A glutamate jutting from a helix, right beside an exposed strand edge, was the most distinctive residue of this site on a bacterial metallopeptidase family protein.

Target sequence: MTREKFERLVAEALDALPLKFRAKMANIAVTVEGWPSVEDLESVGLDPEEDALYGLYHGVPLPEREFNYGNALPDRIVLYQDVIEEDAADEPEIREIAQETVVHEVGHYFGLSDEEMEEWEAGGWRE

Starting 64-residue minibinder: SVSLPVLSENGIIFAAYDKEGNIFFFTSLEQAELYRPLFSDEDFAEIRRAFREAEKRLAELRAQ

Predicted structure:
Amino acid sequence: MTREKFERLVAEALDALPLKFRAKMANIAVTVEGWPSVEDLESVGLDPEEDALYGLYHGVPLPEREFNYGNALPDRIVLYQDVIEEDAADEPEIREIAQETVVHEVGHYFGLSDEEMEEWEAGGWRE
Amino acid sequence: SVSLPVLSENGIIFAAYDKEGNIFFFTSLEQAELYRPLFSDEDFAEIRRAFREAEKRLAELRAQ
């Protein structure tokens, strides 16, 4: 689909989050890229030829951000549109994967344990 | 470049393109200010104006 249409799906995924959780995201923004960079894949220990990465939470200490961007770049959640569209069978599945990816990465931003992530993704993010 | 805000059912979501063409989704102006260096002065002035107008409109609707 077009980049603009995918961006609207991301906005809808954010809109689906209850306001009480969105209010906790004041210091992190969501962005969209096409494919993960080699650096992104290496940062999480993935093999670019064997693994798919739908999204990534970037939490980087301020000194490291100065090396990368001059000014510190705040935390961000990235969704990888081309990866999601490659794996999805149709537009409803793209929407579902994008929603699940946003929920997953928000859980990492909140610092949830593996057990808390299971409950979060199973429905805790809805209330 | 500048893009139009995306209104949401639960509040305000803005989408804006930075100087390199990357899109960011913001839910508040305070959040967007953290990313200020990524945007041109002109584009960020438009982001500030759009956010303030949307917040005013949302507050008016919620007060009805």

All structures and binding outcomes here were computed, and none was measured.

That glutamate, target Glu7, hydrogen-bonded to binder Tyr17. The binder's second strand ran along the target's strand edge, placing binder Phe25 between the target's helix and strand, while binder Gln31 and Tyr35 reached the backbone around the neighbouring loops.

When p.Tyr35Phe was introduced into the binder's first helix, predicted binding was essentially unchanged, and Tyr35 stayed. Phenylalanine still lay against target Ala29 and Pro74 but lost the hydrogen bonds to the backbone of Ala29 and Asp75, so the hydroxyl apparently added little.

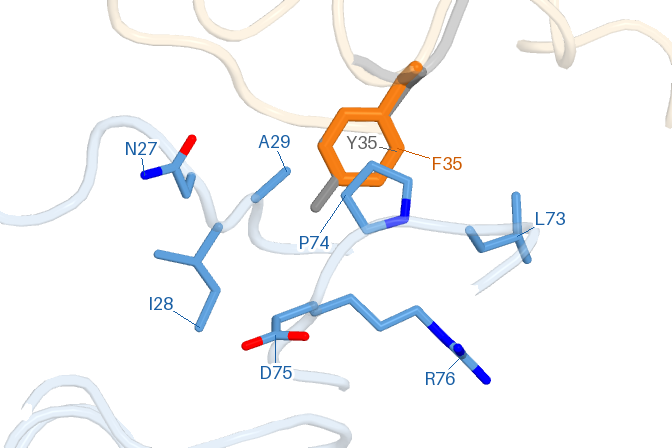
p.Tyr35Phe near target Ala29, Pro74 and Asp75, with the old side chain gray, the new one orange and target residues blue. Dashes in these pictures mark polar contacts in a single prediction; some don't hold up in repeat predictions, and the text doesn't count them.

With p.Phe25Tyr and p.Gln31Met installed, the mutant was predicted to be an inferior binder. Phe25 had covered a largely hydrophobic patch including target Val10, Leu14 and Val30, and Gln31 had hydrogen-bonded to the backbone of target Met25 and Ile28. The mutant could not be placed reliably, and neither mutation could be blamed alone.

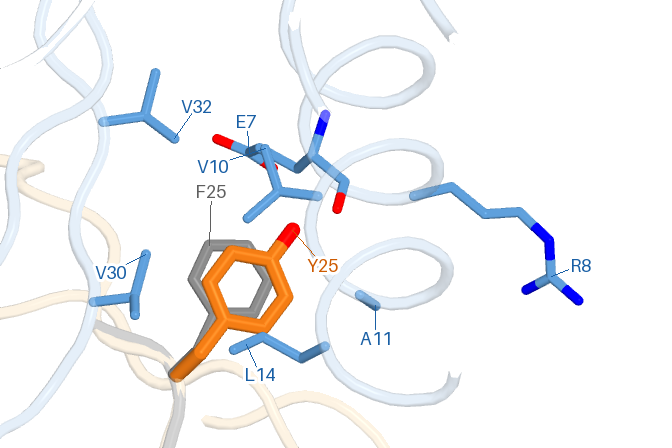
p.Phe25Tyr laid onto the earlier pose, near target Val10, Leu14 and Val30.

Computed affinity following p.Ala15Ser and p.Leu34Lys turned out about the same, and neither was kept. Binder position 15, in the first strand, made no lasting contact either way. In the first helix, Leu34 had rested on target Asn27; lysine added a hydrogen bond to it and touched Ala26, without net benefit for the pair.

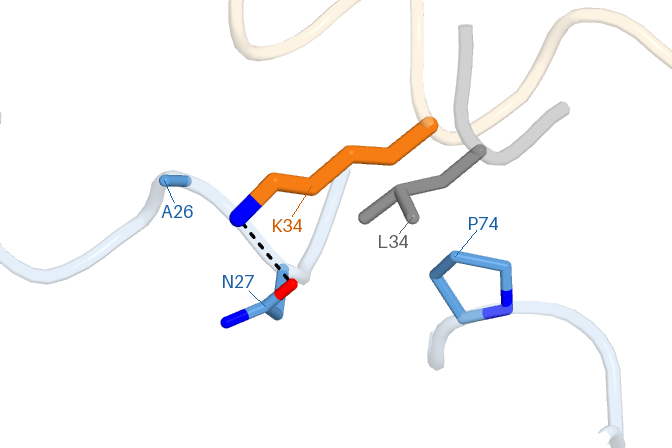
p.Leu34Lys beside target Ala26, Asn27 and Pro74.

When p.Tyr35Leu went into the starting design, modelled binding weakened, and no dependable pose emerged. Since phenylalanine had been tolerated, the surface at target Ala29 and Pro74 probably suited a flat ring better than a shorter, branched side chain.

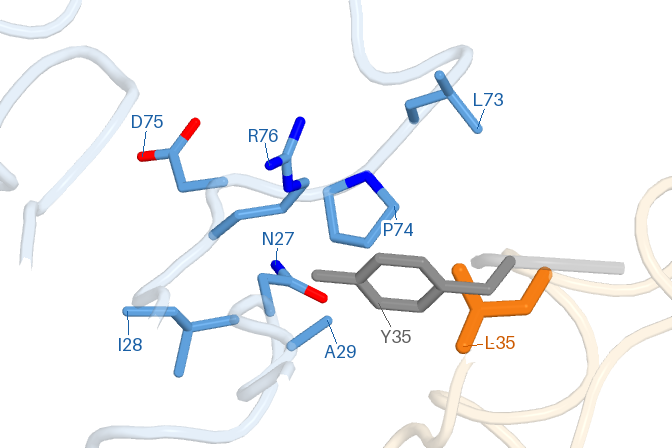
p.Tyr35Leu near target Ala29, Pro74 and Asp75.

With p.Phe24Ile and p.Phe25His in its second strand, the binder proved inferior in the prediction. Phe24 had lain against target Thr31, and Phe25 on the hydrophobic patch; the new contacts were uncertain. A polar histidine may have suited that patch poorly, but its effect could not be separated from the isoleucine's.

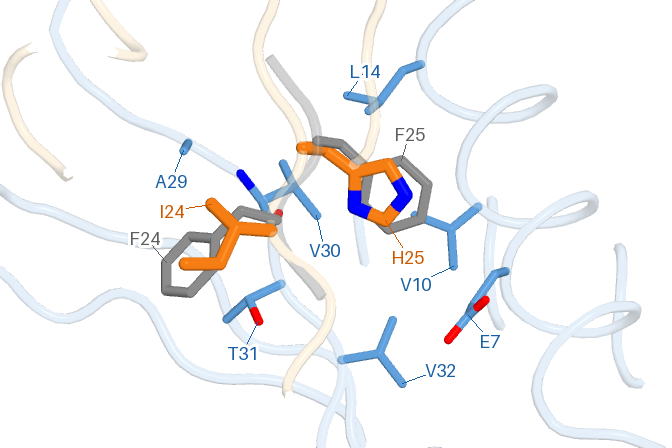
p.Phe24Ile and p.Phe25His laid onto the earlier pose, near target Val30, Thr31 and Val32.

Predicted affinity following p.Gln31Arg came out lower. Glutamine's amide had bonded to the backbone of target Met25 and Ile28. The longer, charged arginine may not have matched that geometry, though there was no trustworthy pose to check.

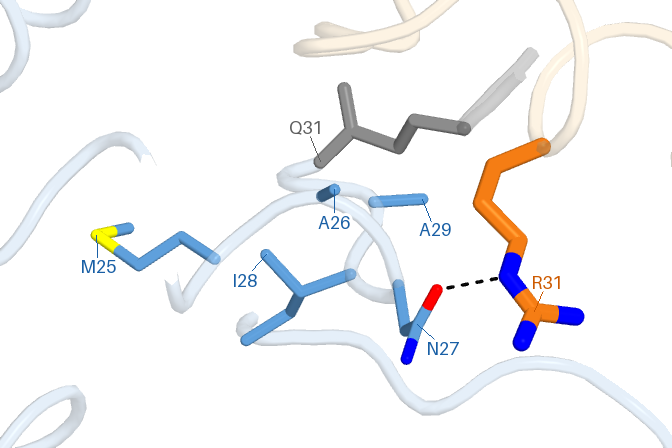
p.Gln31Arg beside target Met25, Ala26 and Ile28.

When p.Ile23Ser was introduced into the second strand, predicted binding improved, making this the best design so far. Isoleucine had leaned on target Glu7 and Val32, with a backbone hydrogen bond to Thr31. Serine still touched Glu7 and Val32, but hydrogen-bonded to target Arg3 and Glu7 and paired backbone to backbone with Val32. A small hydroxyl probably suited this charged corner better than a hydrocarbon, even though binder Gln31 lost contacts with target Met25 and Ala26.

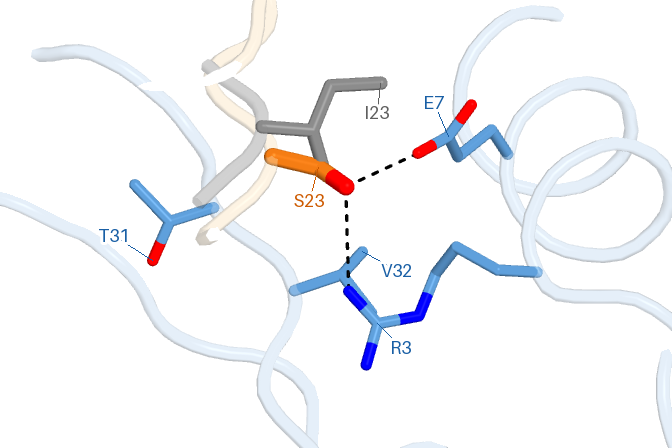
p.Ile23Ser among target Arg3, Glu7, Thr31 and Val32.

With p.Tyr35Arg added to the Ser23 design, the mutant was a far poorer binder by prediction. Tyrosine had covered target Ala29, Pro74 and Asp75, whereas the arginine mutant had no convincing placement. A possible attraction to Asp75 seemed no substitute for an aromatic ring.

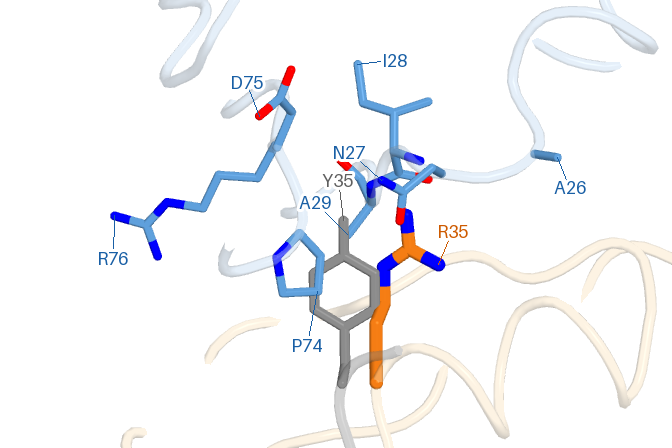
p.Tyr35Arg near target Ala29, Pro74 and Asp75.

Modelled affinity following p.Val6Tyr and p.Tyr17Arg turned out higher, and both were carried forward. In the binder's N-terminal loop, Val6 had reached only target Ala11, while tyrosine spread across Ala11, Glu12 and Asp15. In the first strand, Arg17 replaced a hydrogen bond to target Glu7 with a salt bridge and lay against target Arg3. Binder Ser3, Leu4 and Asn10 also gained contacts along the helix. Wider coverage and charge pairing were both plausible causes, but neither mutation was tried alone.

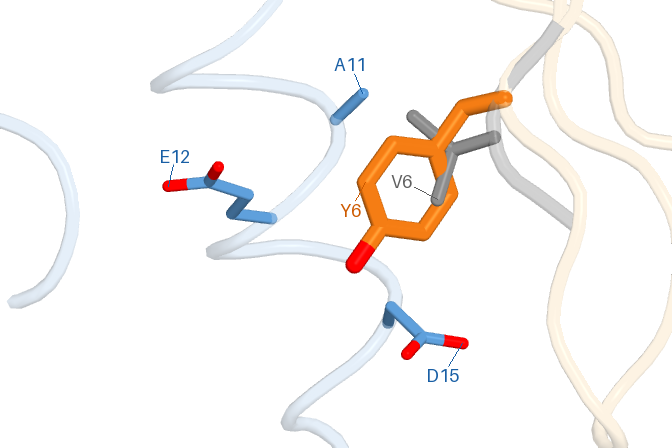
p.Val6Tyr against target Ala11, Glu12 and Asp15.

When p.Phe14Leu was made in the first strand, computed binding improved, and the mutation was kept. Neither side chain touched the target consistently, although binder Tyr6 gained a hydrogen bond to target Asp15. Any benefit was presumably indirect, perhaps through the binder's own packing.

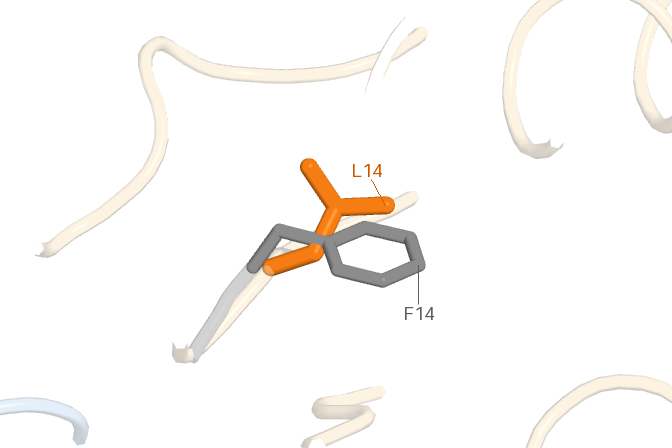
p.Phe14Leu, with no target residue close enough to draw.

With p.Gln31Trp installed, the binder was predicted to be far inferior. Tryptophan rested on target Ala26 and Asn27 but gave up glutamine's hydrogen bonds to the backbone of target Met25 and Ile28. Binder Tyr6 and Asn10 also lost bonds to target Asp15. Taken with the arginine result, this suggested that a compact amide fitted here better than anything bulkier.

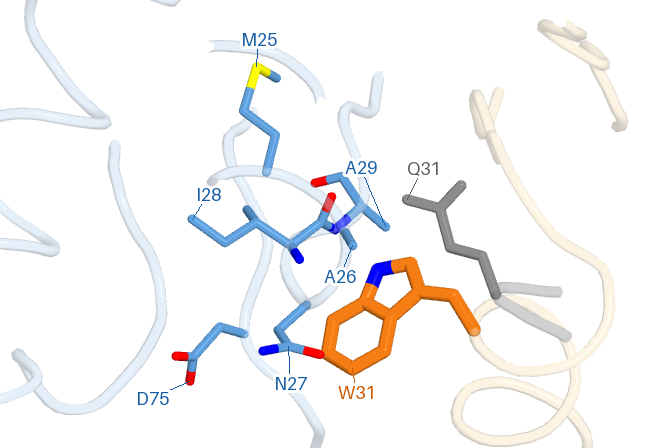
p.Gln31Trp beside target Met25, Ala26, Asn27 and Ile28.

Expected affinity following p.Asn22His was effectively unchanged, so Asn22 remained. Both residues sat in the second strand against target Glu33, and the ring brought no new interaction.

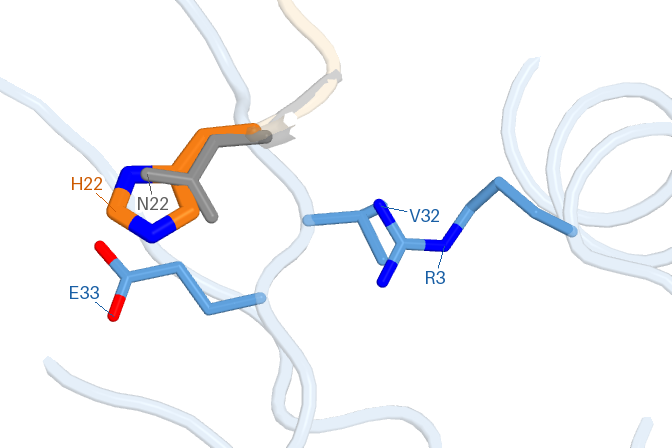
p.Asn22His near target Arg3, Val32 and Glu33.

When p.Asp43Gln was introduced into the second helix, predicted binding improved, and the mutant became the best design so far. Neither residue held a target contact, and the only other shift put binder Arg17 near the like charge of target Arg3, so the contacts did not explain the gain. Shedding a negative charge may have helped against this acidic target.

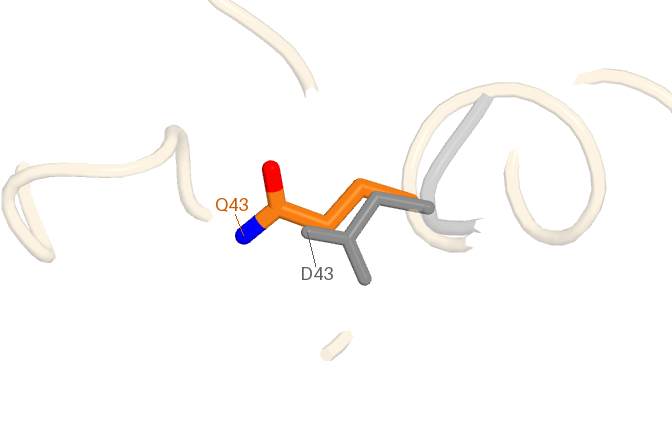
p.Asp43Gln, with no target residue within drawing range.

With p.Phe25Tyr installed alone, the mutant proved a much worse binder in the model. Tyrosine kept the backbone pairing with target Val30, added contacts with Ala11 and Thr31, and hydrogen-bonded to the Glu7 backbone. Elsewhere, binder Arg17 gained a salt bridge to target Glu4, while binder Gly21 lost its bond to target Arg3 and Ser23 its packing against target Val32. Burying a hydroxyl in the hydrophobic patch probably cost more than the extra contacts repaid.

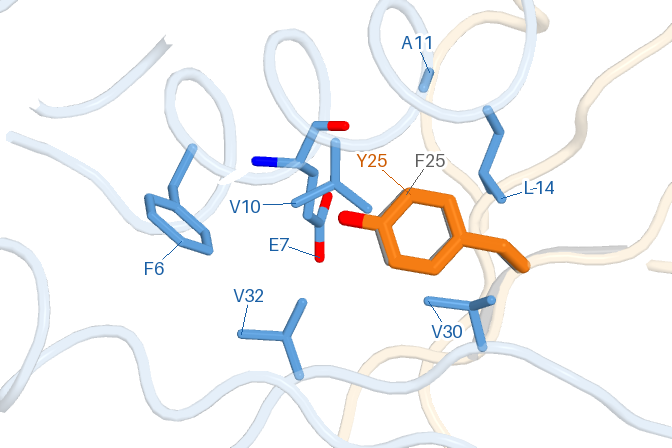
p.Phe25Tyr among target Glu7, Val10, Leu14 and Val30.

Computed affinity following p.Leu4Gln and p.Phe25Leu turned out about level, and neither was retained. In the binder's loop, Leu4 had only grazed target Arg8, and glutamine found no regular partner. Leu25 kept the backbone pairing with target Val30 but packed against just Val10 and Ala11, hinting that a smaller nonpolar side chain could suffice.

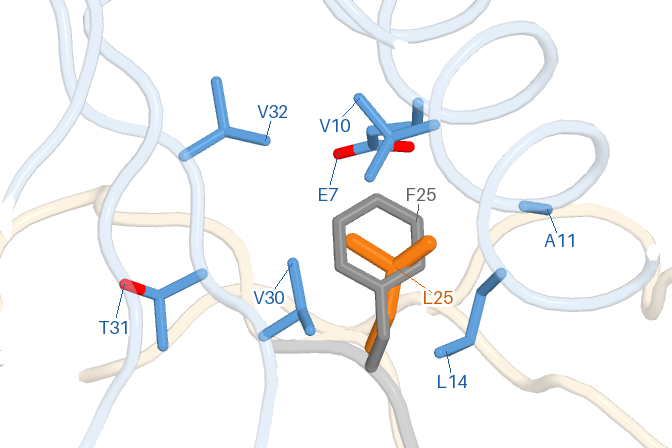
p.Phe25Leu near target Val10, Ala11 and Val30.

When p.Tyr6His and p.Phe25Leu were introduced together, modelled binding was essentially unchanged, and the best design so far stood. Histidine reproduced tyrosine's contacts with target Ala11, Glu12 and Asp15, including the hydrogen bond to Asp15, and Leu25 sat as in the previous mutant. Either polar ring seemed workable at position 6, although opposing effects of the two mutations could have cancelled.

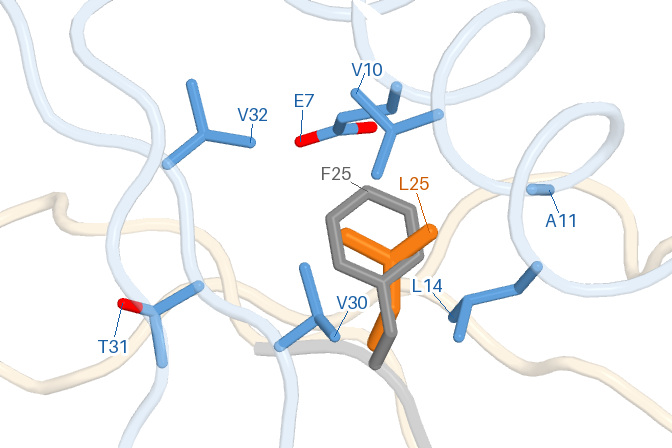
p.Phe25Leu with target Val10, Ala11, Leu14 and Val30.

With p.Asn10Gln in its N-terminal loop, the mutant was predicted to be an equivalent binder and was not adopted. Both residues touched target Leu19 and hydrogen-bonded to Arg22 and the Asp15 backbone. Glutamine traded a bond to the target's Asp15 side chain for bonds to its Leu17 and Leu19 backbone, apparently an even exchange.

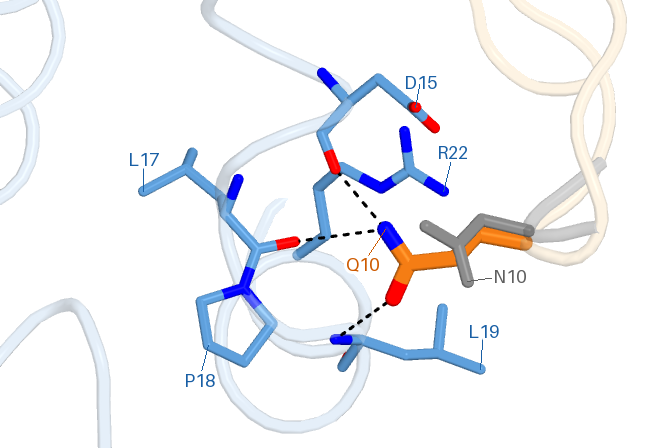
p.Asn10Gln near target Asp15, Leu17, Leu19 and Arg22.

The best design overall carried p.Val6Tyr, p.Phe14Leu, p.Tyr17Arg, p.Ile23Ser and p.Asp43Gln. It was predicted to bind far better than the start, with a confidently modelled interface.

Final sequence: SVSLPYLSENGIILAARDKEGNSFFFTSLEQAELYRPLFSDEQFAEIRRAFREAEKRLAELRAQ

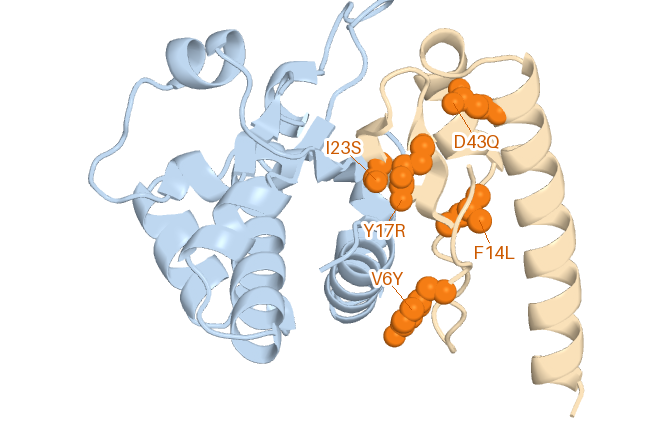
The final complex, with the target pale blue, the binder pale orange and side chains that differ from the start as orange spheres.

The predictions favored a binder strand paired with target Val30 and Val32, with a nonpolar side chain at binder position 25: phenylalanine, or perhaps leucine. Around target Arg3 and Glu7 they favored a small hydrogen-bonding serine at binder position 23. Arginine at 17, facing Glu7, and a polar ring at 6, facing target Ala11 and Asp15, were favored as a pair. By the target's loops, the preferred binder residues were glutamine at 31 and an aromatic ring at 35, while Leu14 and Gln43 helped without steady target contact. The changes to avoid, by prediction, were a hydroxyl on the ring at 25, arginine or tryptophan at 31, and leucine or especially arginine at 35.